The site on this target, an Hpt domain-containing protein from Gammaproteobacteria, posed a problem of mixed chemistry. Its helices placed leucines and a phenylalanine beside hydroxyls, carboxylates and arginines, so a binder had to cover nonpolar surface while compensating nearby polar groups for the water they lost. The binder was a 124-residue nanobody. All structures and binding outcomes here were predicted by computation, and none was measured.

Target sequence: MIEAEDAVNYDALGALRSVLGLEFADLIRDFNEQMATGLARMEFALAQQDSARIRSIAHTLKGSALSLHCKPLADCCARVERGADQLAVGNEGSLLEDLRDSVRATVRAIDDWIG

Starting nanobody: QVQLVESGGSLVQPGGSLRLSCAASGRTSSIEAMGWFRQAPGKEREFVAAISRDGDSTNYADSAKGRFTLSRDNTKNTVYLQMNSLKPDDTAVYYCAASDLAFLTRLASLYDYWGQGTQVTVSS

This is the structural model for those sequences.
């Protein structure tokens, strides 16, 4: 069972913040930009039925999510990566919407945690 | 262990172009991101651009957007930085960097492997 409060491992993210200090804000900015750009590029790749590009983008977003200890988002990216061929032919349509929802929830959770 | 070797640094006139390359060797299967940083004398190392393993995702510093293009060849072990419209402010040692993380971050501390650098000089 995935609980809403588990979108981010806050202890791990806090440890990362302690290590990075002032640079932590830049990392979060990079993360947010990569998520937004990745979703937009994935939508374009879907419109082009380009499963290889969908898979490649999902792989990169998964890595970013893991780097910030956002396991539910990483799992969602993994499902999109595995399902890229089906998405490209118009099946599994909920996977992309699930990814959008997970990105929004994760970005909001981090933003709320930062304060 | 991963080795990164830059090449292509040279002296060019303002407005000129230059192409840098970075070849990765060794245990390269774990590399998920490659990129370029630069350091001018007396300044901190500055992010230039990064590209994903498959070449489908990129991140550019504001100073590079529109002038520099980062690309990979058909092999997954070499990246290129095409630099156009070069300015004296682009004078720096350019370093190739690589990470096991699929995160195209500007933070130098998150890159695991570094080349020795190649000098780019844009004469006024």
């Amino acid at each position: 069972m995935i609980e809403a409060e588990d979108a981010v491992n806050y202890d791990a993210l806090g440890a990362l913040r302690s290590v990075l200090g002032l640079e932590f804000a830049d990392l979060i900015r990079d993360f947010n930009e990569q998520m937004a750009t990745g979703l937009a590029r994935m939508e374009f790749a879907l419109a082009q039925q380009d499963s290889a590009r969908i898979r490649s983008i999902a792989h990169t977003l998964k890595g970013s999510a893991l780097s910030l200890h956002c396991k539910p988002l990483a799992d969602c990216c993994a499902r999109v990566e595995r399902g890229a061929d089906q998405l490209a032919v118009g099946n599994e349509g909920s996977l992309l919407e699930d990814l959008r929802d997970s990105v929004r929830a994760t970005v909001r959770a981090i933003d709320d945690w930062i304060g | 262990q991963v080795q990164l070797v830059e090449s292509g640094g040279s002296l060019v006139q303002p407005g000129g172009s230059l192409r840098l390359s970075c070849a990765a060797s060794g245990r390269t299967s774990s590399i998920e991101a490659m990129g370029w940083f630069r350091q001018a004398p007396g300044k901190e190392r500055e992010f230039v651009a990064a590209i994903s393993r498959d070449g489908d995702s990129t991140n550019y510093a504001d100073s590079a957007k529109g002038r520099f293009t980062l690309s990979r060849d058909n092999t997954k072990n070499t990246v290129y930085l095409q630099m156009n419209s070069l300015k004296p402010d682009d004078t720096a040692v350019y370093y190739c960097a690589a990470s096991d993380l699929a995160f195209l971050t500007r933070l130098a501390s998150l890159y695991d492997y570094w080349g020795q650098g190649t000098q780019v000089t844009v004469s006024s």

Numbering is sequential along each chain and follows no antibody scheme. In the starting model, the nanobody's CDR3 lay against target residues from L20 to Q34 and reached S64, CDR2 met the target's R41, R53 and S56, and CDR1 touched its H59. Every replacement below was made in the nanobody.

## Trial 1: R53→K/S109→N

The binder's R53, in CDR2, had no lasting contact with the target, and S109, in CDR3, only grazed the target's L20 and E23. With R53→K/S109→N, the nanobody was predicted to bind far more loosely than the starting design. It could no longer be placed reliably on the target. The sparse original contacts did not explain so large a loss, and neither replacement could be blamed individually.

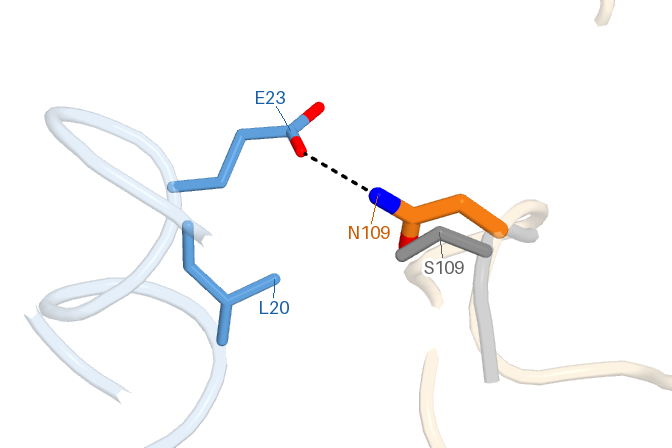
S109→N beside target L20 and E23, with the old side chain in gray, the new one in orange and target residues in blue. Throughout, dashed lines are the polar contacts of just the one model drawn; some don't hold up in repeat predictions, and the text doesn't count them.

## Trial 2: A102→Q

A102→Q lengthened a CDR3 residue whose backbone hydrogen-bonded to the target's S64. When evaluated, it hurt predicted binding badly. No dependable complex emerged. Glutamine offers the same backbone groups as alanine, so the likely trouble was a long side chain where the loop ran close to the helix.

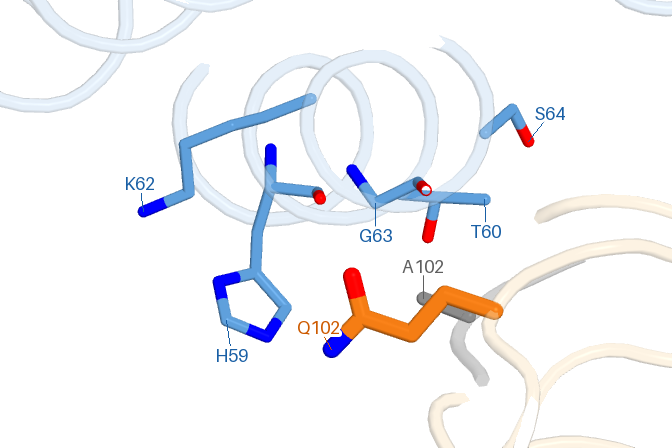
A102→Q with target H59, T60, K62, G63 and S64.

## Trial 3: L104→R

L104 in CDR3 also bonded through its backbone, to the target's Q34. Grafting L104→R onto the starting design greatly loosened its modelled grip. The variant found no convincing binding position, perhaps because a long, charged side chain could not stay hydrated while the backbone remained near Q34. The starting design was still the best design so far.

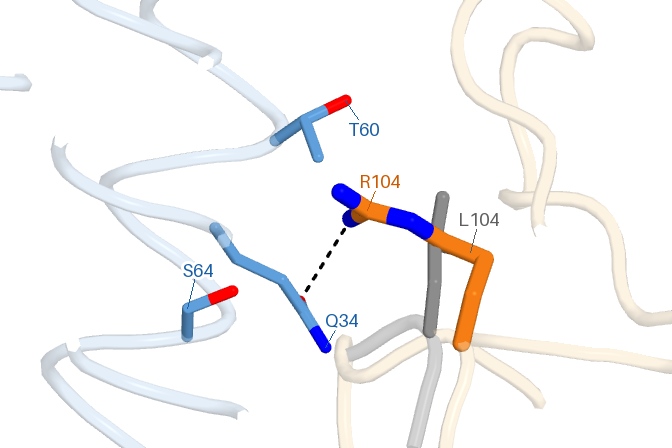
L104→R with target Q34, T60 and S64.

## Trial 4: L101→S

L101 in CDR3 made only glancing contact with the target's S67. Carrying L101→S, the nanobody was predicted to bind more tightly. The new serine hydrogen-bonded to S67, which suggested that a small polar partner suited this hydroxyl better than a leucine with little to rest against. The replacement was carried forward.

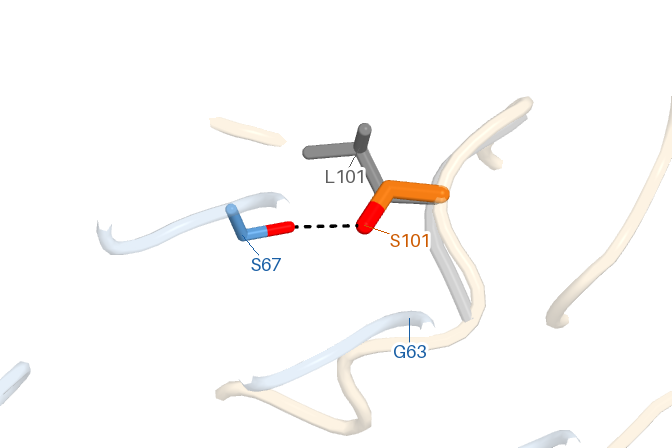
L101→S near target G63 and S67.

## Trial 5: F103→W

F103 in CDR3 nestled among the target's L27, D30, F31, Q34, S64, S67 and L68. Binding was computed for F103→W, and it suffered severely. The model gave no trustworthy arrangement of the two proteins. Tryptophan preserves aromatic character, but its double ring probably needed more room than this pocket offered.

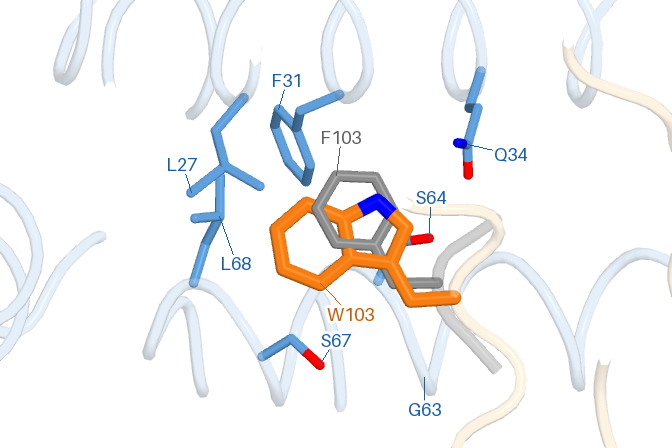
F103→W among target L27, F31, Q34, G63, S64, S67 and L68.

## Trial 6: F103→N

F103→N put a small amide where the ring had met the target's L27, F31, L68 and their polar neighbors. Introduced into the best design so far, it sharply weakened the predicted hold. The asparagine hydrogen-bonded to target S64 and S67 but gave up the nonpolar contacts. Elsewhere, binder A102 and L110 gained contacts while D56 and R106 lost some. The new hydrogen bonds apparently could not repay the lost hydrophobic burial.

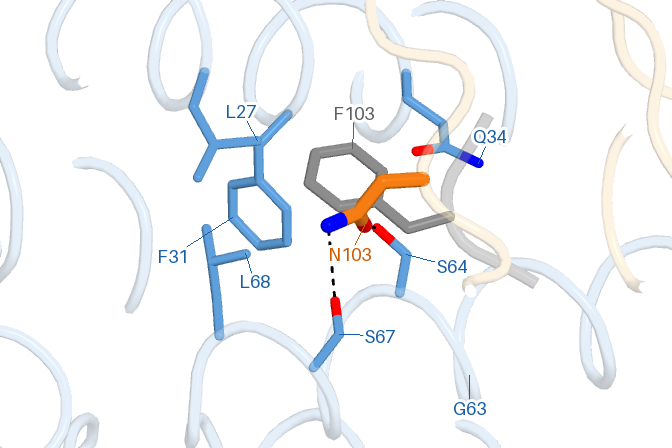
F103→N among target L27, F31, Q34, G63, S64, S67 and L68.

## Trial 7: S57→G

S57 in CDR2 hydrogen-bonded to the target's R41 and rested against its T60. With S57→G, the expected binding was looser. Glycine kept neither contact, and the salt bridge from binder R106 to target E33 also disappeared. The simplest reading was that this position needed a side chain to reach the target.

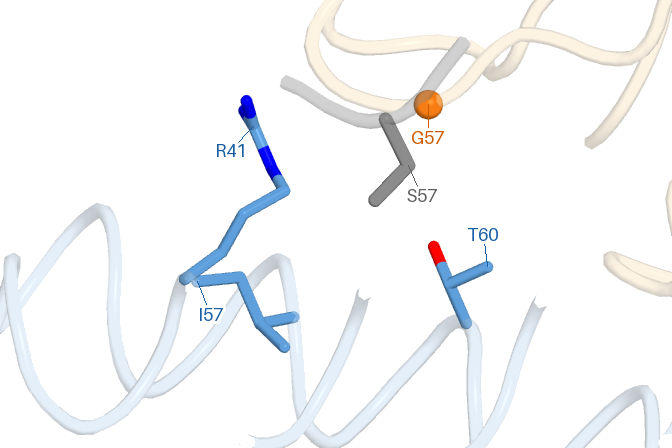
S57→G with target R41, I57 and T60.

## Trial 8: F103→Y

F103→Y added a hydroxyl to the ring that lay against the target's L27, F31 and L68. On evaluation, it did great harm to predicted binding. No reliable binding mode remained. The hydroxyl may have made the ring too long for the pocket, or been forced against nonpolar surface without a partner.

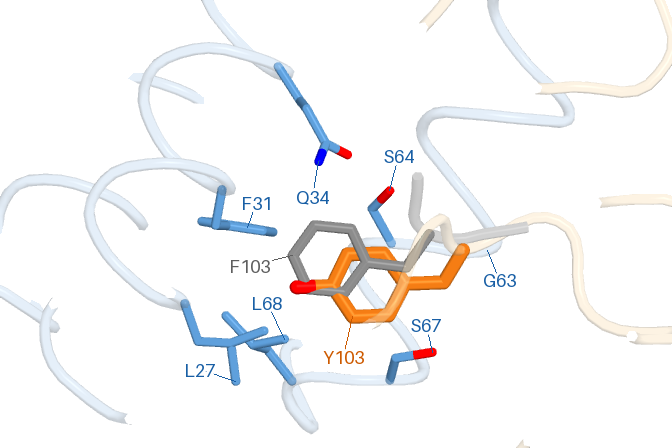
F103→Y among target L27, F31, Q34, G63, S64, S67 and L68.

## Trial 9: F103→L

F103→L exchanged the same pocket-filling ring for a smaller, branched hydrocarbon. Grafting it onto the best design so far improved the modelled grip. Leucine kept the target's F31, S64, S67 and L68, while letting go of L27, D30 and Q34. Binder A102 gained a backbone hydrogen bond to target Q34 and contact with G63, and binder R53 bonded to target H59, although D56 and R106 of the binder lost some contact.

Taken with tryptophan, tyrosine and asparagine, this suggested a pocket that preferred a nonpolar group of moderate size, which perhaps let the surrounding loop settle. F103→L was kept alongside L101→S.

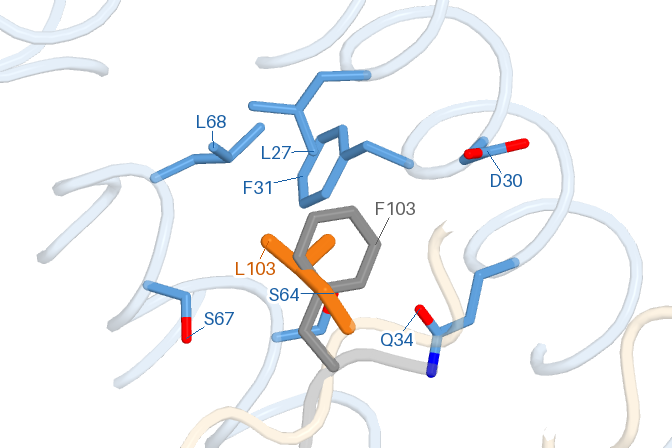
F103→L among target L27, D30, F31, Q34, S64, S67 and L68.

## Trial 10: N59→V

N59 in CDR2 only brushed the target's D30. The N59→V variant was predicted to bind more loosely. Valine made no persistent contact, and the main differences appeared in CDR3: L103 left target S67 and L68 for L27, and R106 traded contact with target D26 for a salt bridge to E33. The effect may therefore have been indirect.

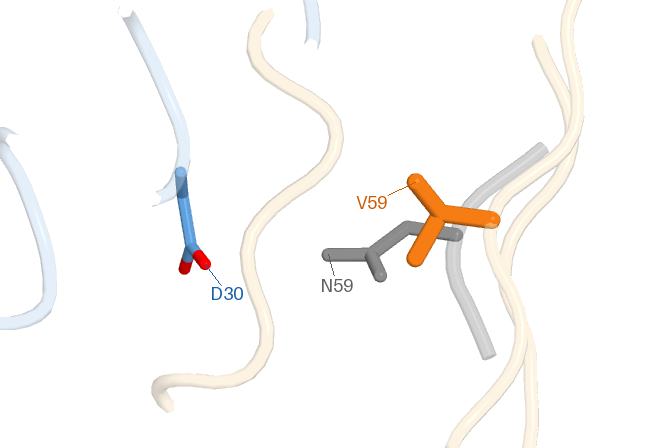
N59→V beside target D30.

## Trial 11: L103→K

L103→K brought a charge to the position that touched the target's F31, S64, S67 and L68. Computed binding fell steeply, and the variant had no well-defined place on the target. Lysine's ammonium group is costly to strip of water, and this partly nonpolar pocket probably offered too little in return.

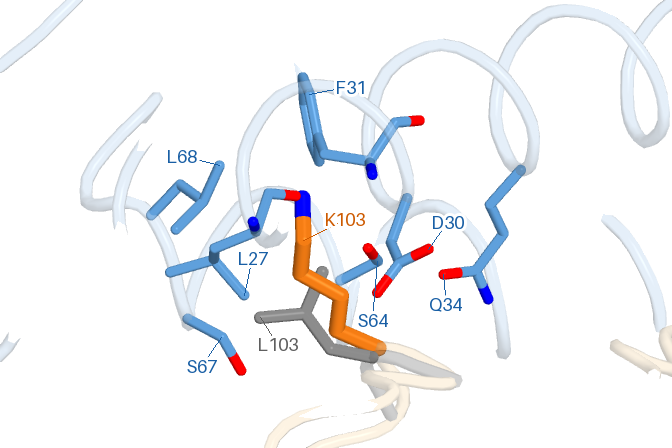
L103→K, laid onto the earlier design's pose, with target L27, D30, F31, Q34, S64, S67 and L68.

## Trial 12: D54→E/L107→W

D54 in CDR2 leaned on the target's S56, while L107 in CDR3 lay across its L20, E23, D26 and L27. Adding D54→E/L107→W to the best design so far loosened the predicted grip drastically. No credible complex was obtained. Both replacements enlarged residues already touching the target, so crowding was plausible, but their effects could not be separated.

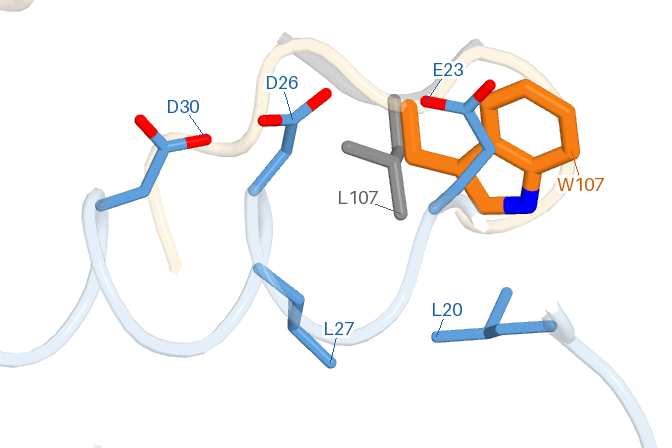
L107→W with target L20, E23, D26, L27 and D30.

## Trial 13: S52→G

S52 in CDR2 scarcely reached the target's T60. With S52→G, the nanobody was predicted to bind about as well as the best design so far. Glycine held no contact, and hydrogen bonds shifted around it: binder D54 and A102 gained bonds to target T60 and S64, while binder R53 and D56 lost theirs to target H59 and S56. These changes seemed to cancel, and the serine stayed.

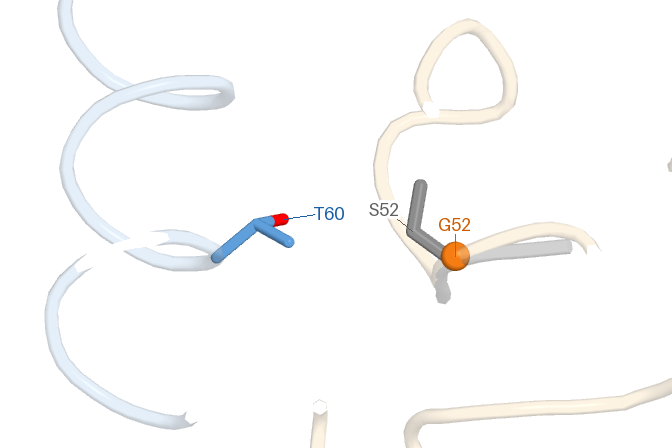
S52→G beside target T60.

## Trial 14: R106→S/S109→R

R106 in CDR3 touched the target's D26 and held D30 by a salt bridge and a backbone hydrogen bond, but it also sat near the positive charge of target R29. Binder S109 merely skimmed target L20 and E23. Binding was evaluated for R106→S/S109→R, and the prediction improved.

S106 kept the backbone bond to D30 and added one from its hydroxyl. R109 formed a salt bridge with the target's E23, lay along L20 and hydrogen-bonded to the backbone of V19. Binder L103 meanwhile shifted toward target L27 and away from S64, S67 and L68. Relief of repulsion, the new arginine contacts or both could have explained the gain. The pair was carried forward together.

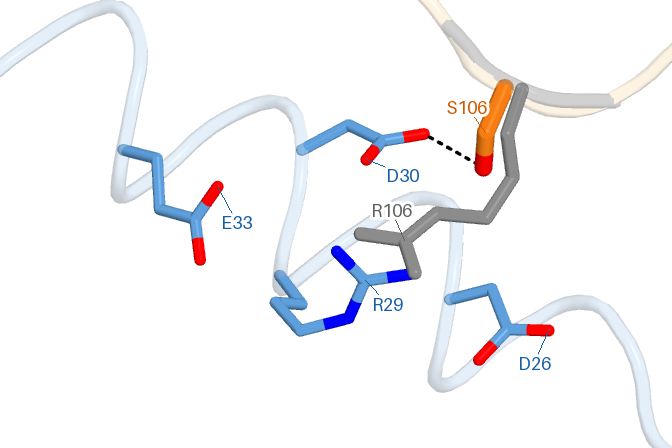
R106→S with target D26, R29, D30 and E33.

## Trial 15: E32→T

E32 in CDR1 hydrogen-bonded to the target's H59. Grafting E32→T onto the best design so far weakened its modelled hold. Threonine, shorter and uncharged, presumably could not reach the histidine, and it made no stable contact. New hydrogen bonds from binder A102 to target S64 and from binder R109 to the backbone of target L20 did not make up the difference.

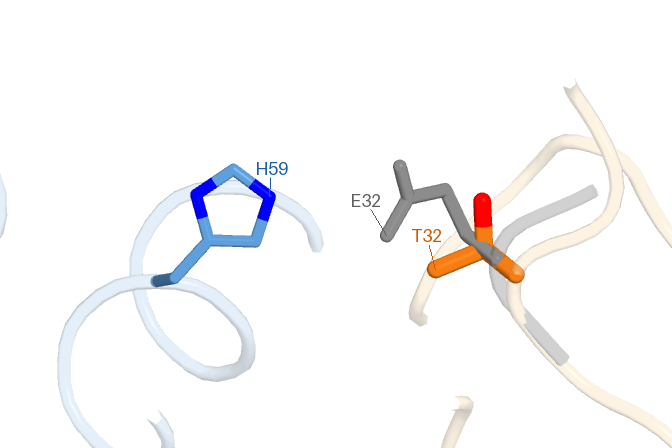
E32→T beside target H59.

## Trial 16: L107→T/R109→T

Binder L107 covered the target's L20, E23, D26 and L27, and R109 engaged its V19, L20 and E23. With L107→T/R109→T, predicted binding was looser. T107 touched only E23. T109 kept L20 but lost V19, and a hydrogen bond took the place of the E23 salt bridge. Despite extra packing by binder L103 and T105, the shorter side chains probably covered this patch less well, though the share of each was unknown.

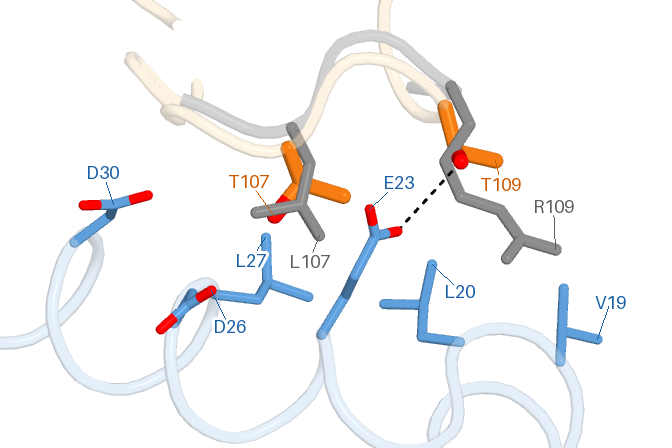
L107→T/R109→T with target V19, L20, E23, D26, L27 and D30.

## Trial 17: L103→K

L103→K was now tried in the design carrying S106 and R109, where the leucine contacted the target's L27 and F31. It again hurt computed binding severely. This time the lysine could be placed, lying against target L27 and hydrogen-bonding to S67. However, binder S101 lost its own bond to S67, and binder L104 lost its backbone bond to target Q34. Accommodating the charge seemingly came at its neighbors' expense.

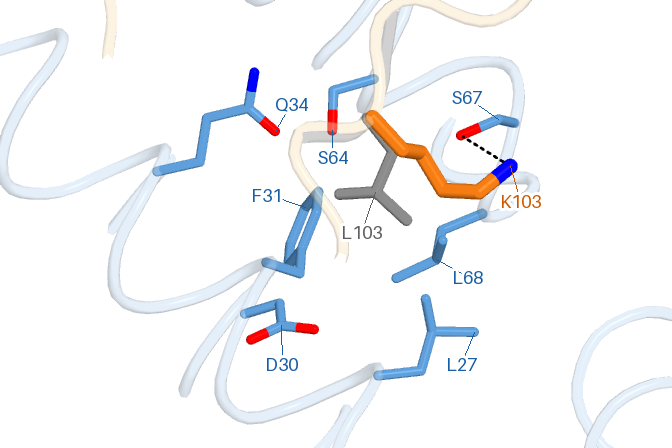
L103→K among target L27, D30, F31, Q34, S64, S67 and L68.

## Trial 18: L110→F

L110 in CDR3 rested on the target's L27. Placing L110→F in the best design so far left its predicted grip essentially unchanged. The ring reached target L20 as well, and binder N59 bonded to target D30, but binder R109 lost its bond to the backbone of target V19. It looked like an even trade, and leucine was retained.

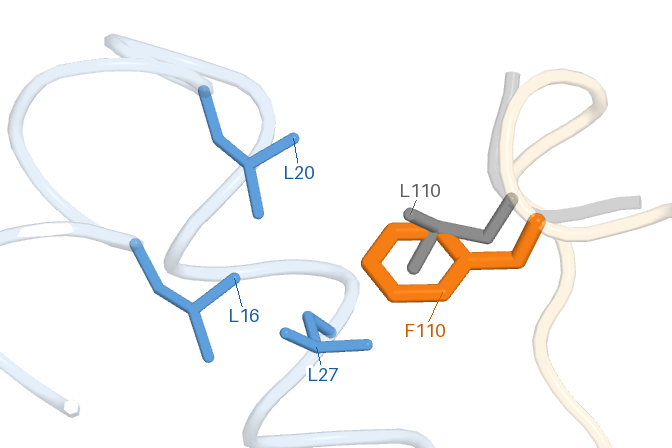
L110→F with target L16, L20 and L27.

## Trial 19: S57→L

In the best design so far, S57 of CDR2 had only faint contact with the target's R41 and T60. With S57→L, the nanobody was predicted to bind more tightly. Leucine fitted against target T37, G38, R41 and T60. Threonine and arginine carry hydrocarbon as well as polar groups, and leucine probably buried surface that serine hardly covered and glycine could not reach. The replacement was kept, and with it came backbone hydrogen bonds from binder A102 and L103 to target S64, and packing of binder E32 against target H59.

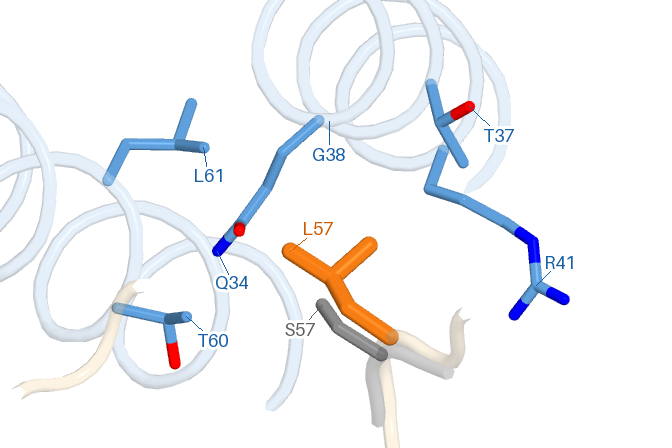
S57→L with target Q34, T37, G38, R41, T60 and L61.

## The resulting design and the target's preferences

The best design overall carried S57→L/L101→S/F103→L/R106→S/S109→R. It was predicted to bind far better than the starting nanobody, with a confidently modelled interface.

Final sequence: QVQLVESGGSLVQPGGSLRLSCAASGRTSSIEAMGWFRQAPGKEREFVAAISRDGDLTNYADSAKGRFTLSRDNTKNTVYLQMNSLKPDDTAVYYCAASDSALLTSLARLYDYWGQGTQVTVSS

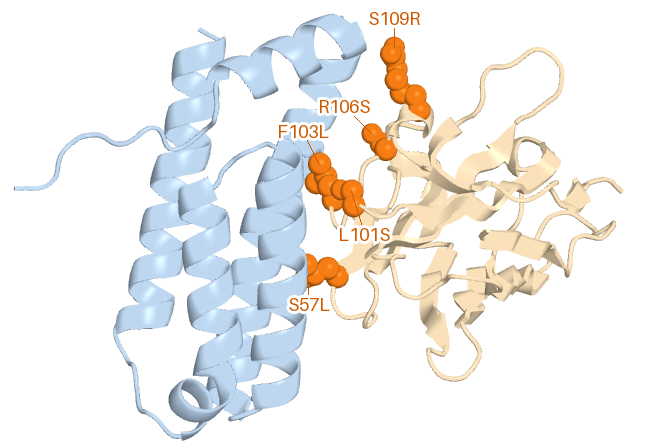
The whole final complex, with the target in pale blue, the binder in pale orange and the side chains that differ from the start as orange spheres.

The predictions favored a closely fitted CDR3, centered on a medium-sized nonpolar residue at 103 against the target's L27, F31 and L68. Around it they preferred serine at 101 for target S67, and alanine at 102 and leucine at 104, in a stretch whose backbone bonded to target Q34 and S64. Binder hydroxyls at 105 and 106 met target D30, nonpolar residues at 107 and 110 covered target L20 and L27, and arginine at 109 paired with target E23. The support for S106 and R109 applied to them only as a pair.

Outside CDR3, the models favored leucine at 57 against the target's T37, G38, R41 and T60, glutamate at 32 for target H59, and asparagine over valine at binder position 59. The binder's D54 and D56 supplied polar contacts to target S56, with D56 also bridging to the target's R53. The predictions argued most strongly against larger rings, a small amide or a positive charge at 103, glutamine at 102 and arginine at 104, and also disfavored shortening the side chains at 32, at 57, or at 107 and 109 together.